The target is a phospholipase D-like domain-containing protein from Bacteroidales, possibly a single domain of it, and the binder is a 94-residue minibinder.

Target sequence: MYKRRLKGYASVGYKIQQSDSKDLFGVGQSAIFTGKNYQDSFFADLLNASKSIIISATKLWFAKRVPILELLAELSARGVEVIVFTRQLSDKDKMLLSGVQVNVKEKLSLHASIIDKSVVWYGSVNYLGYNAEDNHTMRIMESSIAEEVIEILYE

Starting binder: MKLTKKQLKKIIKVVEKALKKMKPDQVRMEGYVYLDEDEKEPTKLAIFRSKKGNNEKVYVEMSNGIALALQKDGDYLVVKYASGEIYEERFKLN

In silico complex, binder last:
């Protein structure tokens, strides 16, 4: 399913939105997503990244084959700077994130993903882990807010 | 779970107060709200402001996991929020 969704999403582009209503909050994009419906839009943002990706996830949880790991490795090989913040990094996860810069921050308390320092995903969704359906995330297309969240992560 | 209109108005009031205190170049402020009358501890709000064009957008992450986006649309304040599901409410501006 994950591979088919990612492949189908790439062929259709990023036009498929989880919201059926027009979005008053930005450039044709929904501002709020659930843990159930965020993934297509999130992967679209990752696929379009050209400069940098910073992901803050307090706990890493990778099943056997996780499409996001393959995508991050491909983006890193393409010259996109990929940085992950997490609370702990096991030897297993270190091997899975080979080629990705990992910053361990034991008191890390926020979940965020910042793409090209201009798009911020921020909320209770763990972008590199398992999510309950009642988790939520906002998508914010504002570079000033992206800069603020980055500053918080590096404090 | 859907928030009551009373709860949403409380959140909006805290957001409006925070927006009045923010400096022109400030993009983030914290706020606090008691959603229910018998709560002993407030819910924390992380409030982010966008100043894109003439339509200011406000994004709120609450410590209880609820996320809100607020924007004016003519005579209405539109509040879109996630609390289990995604909801939208409109409040007439005075």

The binder lays its β-sheet across target strands bearing Ile32, Tyr122, His136, Met138 and Ile140. Beside them lie a helix with Ile145, Glu148 and Val149, and loops with Leu24, Phe25 and Glu142. All structures and binding changes here are computed predictions, and none has been checked by measurement. Each mutant is built on the running best, initially the starting binder, and its mutations are kept only if it improves on that design.

What does Tyr59Met/Ala69Val/Gln71Tyr/Tyr81Trp do? Binder Tyr59 rests on target Met138, Ile140 and Ile145. Ala69 meets target Phe25 and Ile32, Gln71 meets Leu24 and Phe25, and Tyr81 grazes Ile32.

Result: Predicted binding is greatly reduced, and the binder cannot be placed reliably. Losing the ring at 59 or adding bulk nearby may spoil the fit.

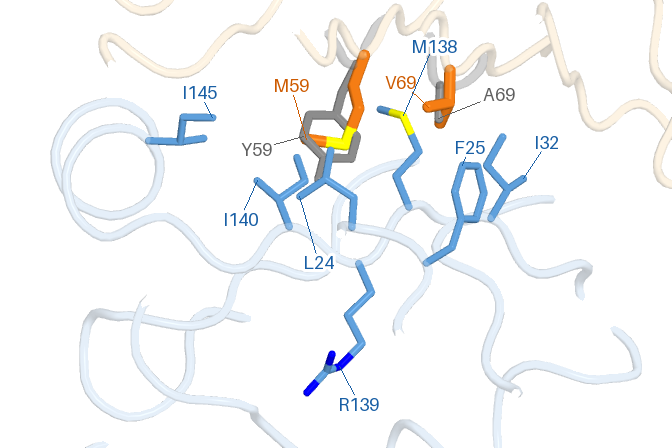
Tyr59Met and Ala69Val near target Phe25, Ile32, Met138 and Ile140, with old side chains gray, new ones orange and target residues blue. Dashes in these pictures mark polar contacts in a single prediction; the text follows the consensus of the predictions, so the two can differ.

How does Leu70Phe/Val78Arg/Ala82Leu fare? On the binder's fourth and fifth strands, Leu70 brushes target Phe25, Val78 sits against Leu24, and Ala82 lightly contacts Ile32 and His136.

Result: This mutant is predicted to bind far worse, with no dependable pose. All three side chains grow, and arginine brings charge to a nonpolar contact, so crowding or chemical mismatch could be responsible.

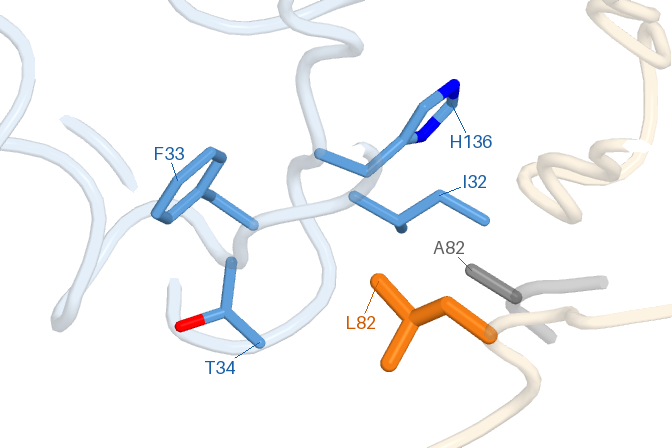
Ala82Leu beside target Ile32, Phe33, Thr34 and His136.

What about Glu61Gln/Leu70Met/Gln71Asn/Ala82Ser? Binder Glu61 lies against target Tyr122 and Gly123. Leu70 and Gln71 face the target loop around Phe25, while Ala82 skims Ile32 and His136.

Result: Predicted binding falls steeply and the placement becomes uncertain. The contacts do not explain why such conservative mutations cost so much.

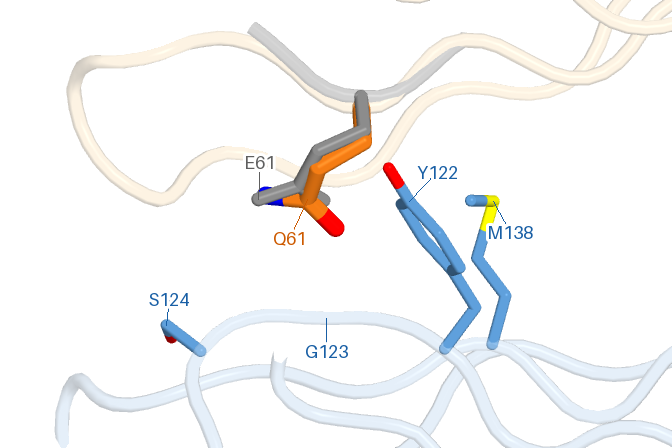
Glu61Gln near target Tyr122, Gly123, Ser124 and Met138.

What follows from Val27Asn/Arg49Met/Lys57Phe/Glu61Asp? Binder Val27 touches target Glu148, Arg49 and Lys57 only graze Ile145 and Leu24 respectively, and Glu61 meets Tyr122 and Gly123.

Result: The mutant is predicted to bind much worse. In a shifted pose, Asn27 hydrogen-bonds to target Ser144, Phe57 reaches Phe25, and Asp61 contacts Tyr122 and Met138. However, binder Phe48 loses target Val149 and Tyr59 loses Ile145. The new contacts apparently fail to repay this lost hydrophobic packing on the helix.

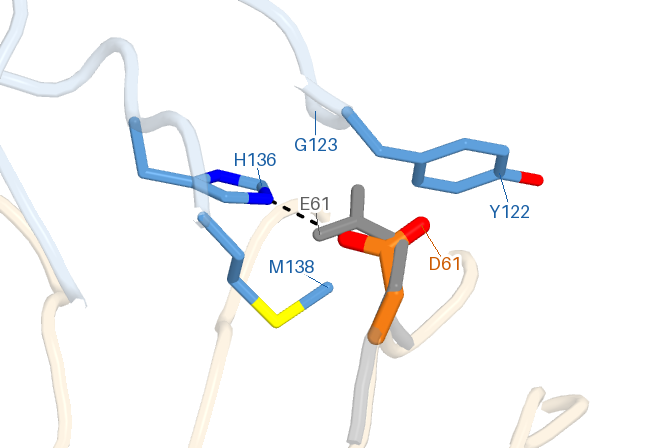
Glu61Asp near target Tyr122, Gly123 and Met138, with the old binder overlaid on the new pose.

How does the interface respond to Tyr59Phe/Ala67Val/Ala69Val? In the middle of the binder's sheet, Tyr59 covers target Met138, Ile140 and Ile145, Ala67 touches Met138, and Ala69 touches Phe25 and Ile32.

Result: Predicted binding is greatly improved, and this becomes the running best. Phe59 and Val69 keep their partners, while Val67 spans target His136, Thr137 and Met138. The pose shifts, and the backbone of binder Gly65 gains a hydrogen bond to target Ser124. Dropping a hydroxyl probably suits this greasy patch, and valine, which favors strands, may fill space that alanine leaves empty. No single mutation can take the credit, and Ala69Val was also in the first mutant, so context matters.

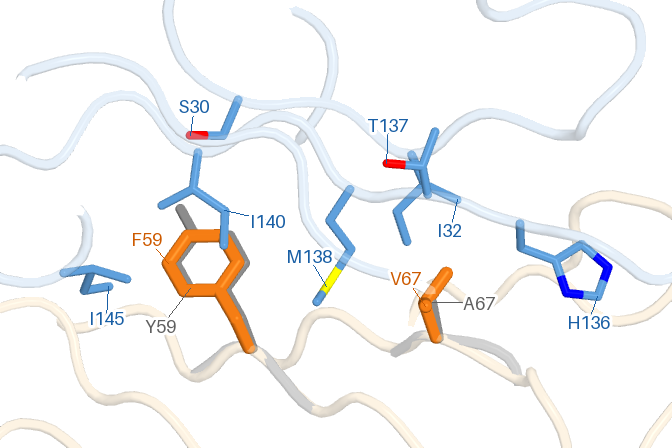
Tyr59Phe and Ala67Val against target His136, Thr137, Met138, Ile140 and Ile145, with the old binder overlaid on the new pose.

What happens with Ile12Lys/Glu61Arg/Leu77Glu? Binder Ile12, in the first helix, and Leu77, in the fifth strand, both contact target Leu6. Glu61 lies by target Tyr122 and Gly123.

Result: Predicted binding drops sharply, leaving no trustworthy pose. Two hydrophobic residues become charged and an acid becomes a long base, which could disturb either the interface or the binder's own fold.

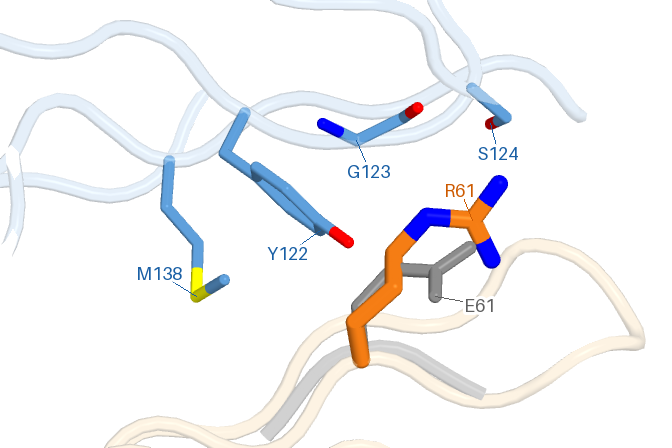
Glu61Arg near target Tyr122, Gly123 and Ser124, with the mutant overlaid on the earlier pose.

Where does Phe59Tyr/Val67Gln/Lys80Ala lead? Binder Phe59 and Val67 flank target Met138, with Val67 also touching His136 and Thr137. Lys80 lies across target Phe25 and Ile32.

Result: It is predicted to bind worse. Gln67 hydrogen-bonds to the target backbone at Tyr122, Thr137 and Met138, Tyr59 keeps the same partners, and Ala80 only skims Ile32. As the pose moves, binder Gly65 loses its bond to target Ser124 and Glu61 leaves Gly123. Burying polar groups means stripping away water, a cost the new bonds may not recover.

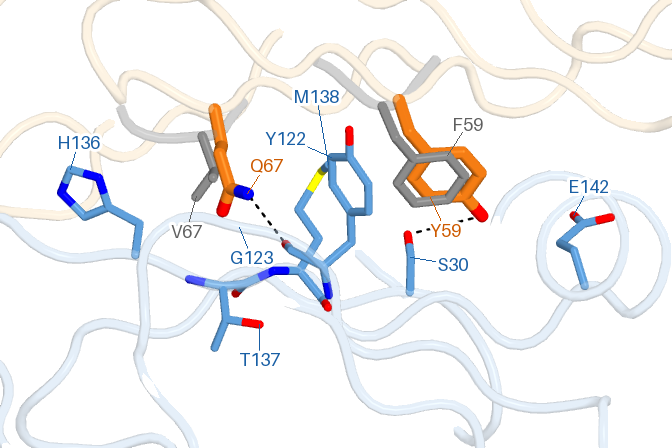
Val67Gln and Phe59Tyr near target Tyr122, His136, Thr137 and Met138.

What is the effect of Lys5Arg/Gly65Asn/Leu70Asn/Leu77Ala? Binder Gly65 makes backbone hydrogen bonds to target Ser124 and His136. Lys5 brushes target Ser11, Leu77 touches Leu6, and Leu70 now has no lasting target contact.

Result: Predicted binding is much reduced, and the pose changes. Asn65 still bonds to target Ser124 and His136, while the other three new residues make no stable contact. Glycine may suit this close backbone approach better, or removing the leucines may weaken the binder's fold.

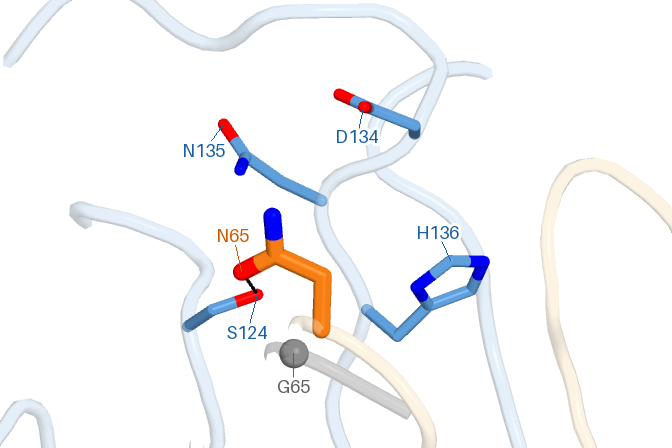
Gly65Asn beside target Ser124, Asp134, Asn135 and His136.

How does Val67Phe/Tyr81His/Arg90Ala/Lys92Leu compare? Binder Val67 sits on target His136, Thr137 and Met138, and Arg90 hydrogen-bonds to Ser19. Tyr81 and Lys92 lightly touch target Ile32 and Ala10 respectively.

Result: The mutant is predicted to bind far worse and finds no convincing placement. Phenylalanine may be too large for position 67, and alanine cannot supply the side-chain bond of Arg90.

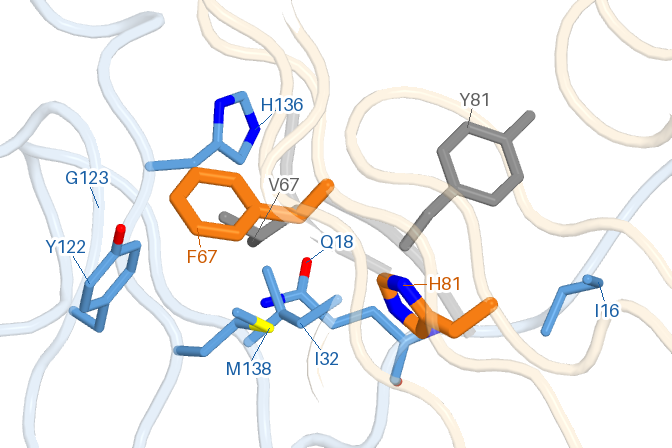
Val67Phe and Tyr81His near target Ile32, Tyr122, His136 and Met138.

What comes of Arg28Trp/Lys92Asp/Leu93Lys? Binder Arg28, on the first strand, lies along target Glu148 and Ile152. Near the binder's C-terminus, Lys92 grazes target Ala10 and Leu93 contacts Leu6.

Result: There is a large loss of predicted binding. The pose shifts, Trp28 keeps only Glu148, and Asp92 and Lys93 have no lasting target partners. A bulky, mostly nonpolar ring may be a poor neighbor for that acid, though the C-terminal losses could matter too.

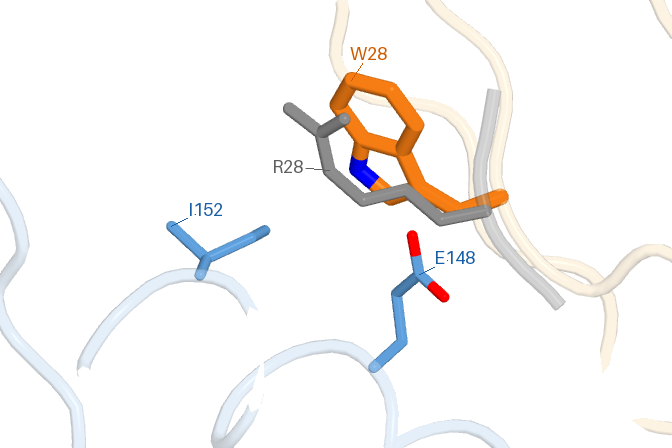
Arg28Trp beside target Glu148 and Ile152.

What does Lys51Leu/Lys72Gln/Tyr76Glu/Ile86Gln change? Binder Ile86, on the sixth strand, rests against target Ile32 and Thr34. Lys51 skims target Glu142 and Ser144, Lys72 skims Arg4, and Tyr76 makes no regular contact.

Result: Predicted binding is heavily reduced, and the pose is unresolved. Glutamine at 86 probably weakens a hydrophobic contact, and removing Lys51 takes a positive charge away from target Glu142.

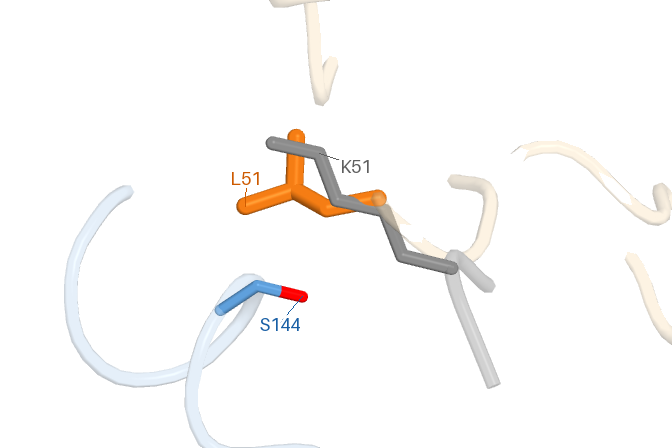
Lys51Leu near target Ser144, with the mutant overlaid on the earlier pose.

And Phe59Tyr/Val67Ala/Lys80Ala? Binder Phe59 covers target Met138, Ile140 and Ile145, Val67 spans His136 to Met138, and Lys80 meets Phe25 and Ile32.

Result: This mutant is predicted to bind worse. Tyr59 keeps its partners, but Ala67 loses target Thr137, and Ala80 only brushes Gly28 and Ile32. The pose shifts and the bond from binder Gly65 to target Ser124 disappears, as in the Gln67 mutant. That fits a preference for Phe59 with Val67, although both mutants also carry Lys80Ala.

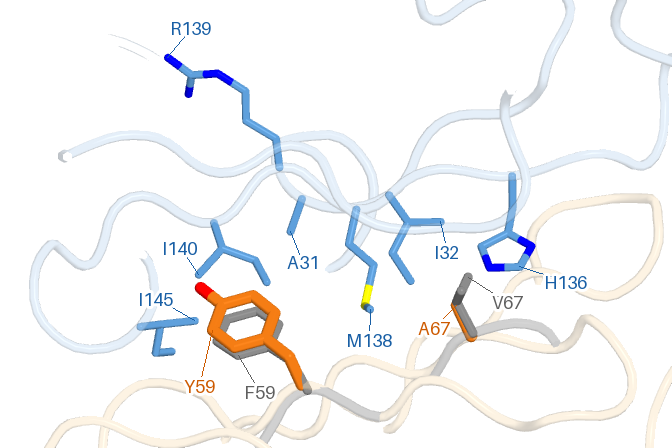
Phe59Tyr and Val67Ala near target His136, Met138, Ile140 and Ile145.

How does Ser50Gly/Phe59Asn/Ala82Val turn out? Binder Ser50 hydrogen-bonds to target Glu142, Phe59 occupies the patch around Ile140, and Ala82 sits against His136.

Result: Predicted binding is far weaker, with no reliable arrangement of the two proteins. Glycine lacks serine's hydroxyl, asparagine is small and polar for a hydrophobic patch, and valine may crowd His136. Any of these could contribute.

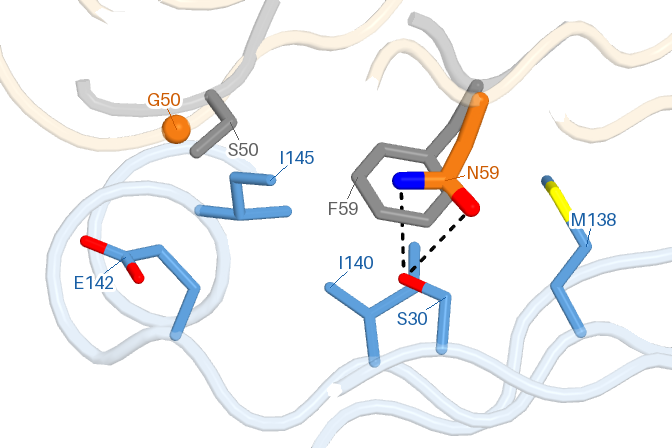
Phe59Asn and Ser50Gly near target Met138, Ile140, Glu142 and Ile145.

What about Ser83Thr/Lys92Gln/Leu93Asn? Binder Ser83, in a loop, grazes target His136. Lys92 brushes target Ala10, and Leu93 lies against Leu6.

Result: The mutant is predicted to bind much worse, and its position is uncertain. Losing the hydrophobic Leu93 may contribute, but these peripheral contacts do not readily explain so large a change.

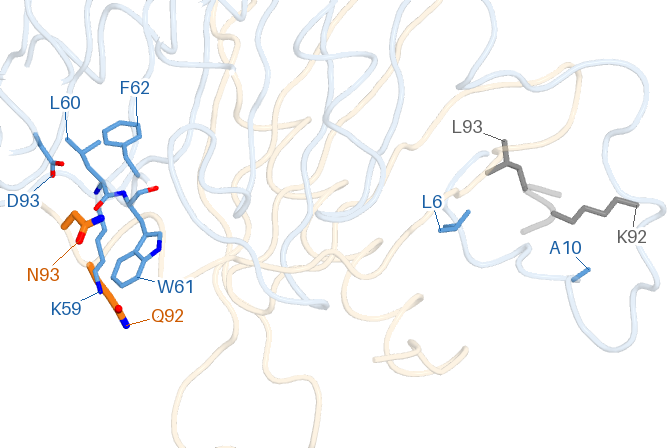
Lys92Gln and Leu93Asn near target Leu6 and Ala10, with the mutant overlaid on the earlier pose.

What does Arg28His/Ala46Thr/Lys72Arg/Lys80Ala do? Binder Arg28 contacts target Glu148 and Ile152, and Lys80 contacts Phe25 and Ile32. Ala46 and Lys72 only just reach target Tyr122 and Arg4 respectively.

Result: Predicted binding is improved, making this the running best. His28 hydrogen-bonds to target Glu148 and Thr46 settles against Tyr122, while Arg72 has no persistent contact and Ala80 skims Gly28 and Ile32. With a shift in pose, binder Val67 gains target Ile32 and Val78 gains Val27. Shortening residue 80 may let the sheet sit closer, but Lys80Ala also appears in two weaker mutants, so the gain belongs to the set.

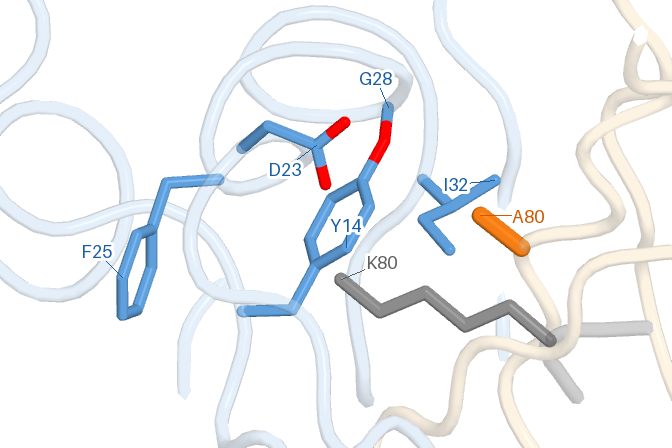
Lys80Ala near target Phe25, Gly28 and Ile32.

The overall best design carries Arg28His/Ala46Thr/Tyr59Phe/Ala67Val/Ala69Val/Lys72Arg/Lys80Ala. It is predicted to bind far better than the starting binder, with a confidently modelled interface.

Final binder: MKLTKKQLKKIIKVVEKALKKMKPDQVHMEGYVYLDEDEKEPTKLTIFRSKKGNNEKVFVEMSNGIVLVLQRDGDYLVVAYASGEIYEERFKLN

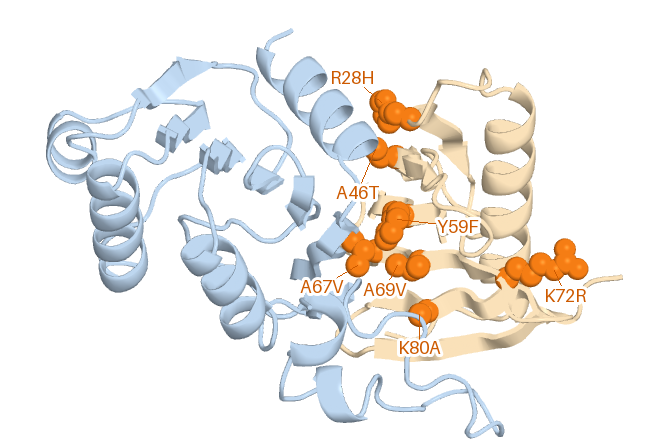
The final complex, with the target pale blue, the binder pale orange and side chains that differ from the start as orange spheres.

For this target, the predictions favor a sheet with a closely fitted hydrophobic center. Binder Phe59 covers target Met138 and Ile140, and Phe48 meets Tyr122, Ile145 and Val149. Medium-sized nonpolar side chains at binder positions 67, 69 and 86 gather around target Ile32, with Val67 also reaching His136 to Met138, while Val78 meets target Leu24 and Val27.

Around that center, the favored design is small or polar. Binder Gly65 and Gly84 make backbone hydrogen bonds to target His136, with Ala82 alongside. Binder Ser50 bonds to target Glu142, His28 bonds to Glu148, and Arg90 forms a salt bridge with Asp23. Binder Thr46 and Glu61 lie against target Tyr122.

The predictions disfavor polar residues at binder positions 59, 67 and 86, large side chains at 67 and 82, replacing Glu61, and trading hydrophobic packing for extra hydrogen bonds. Because every mutant combines several mutations, these preferences are inferences rather than isolated effects.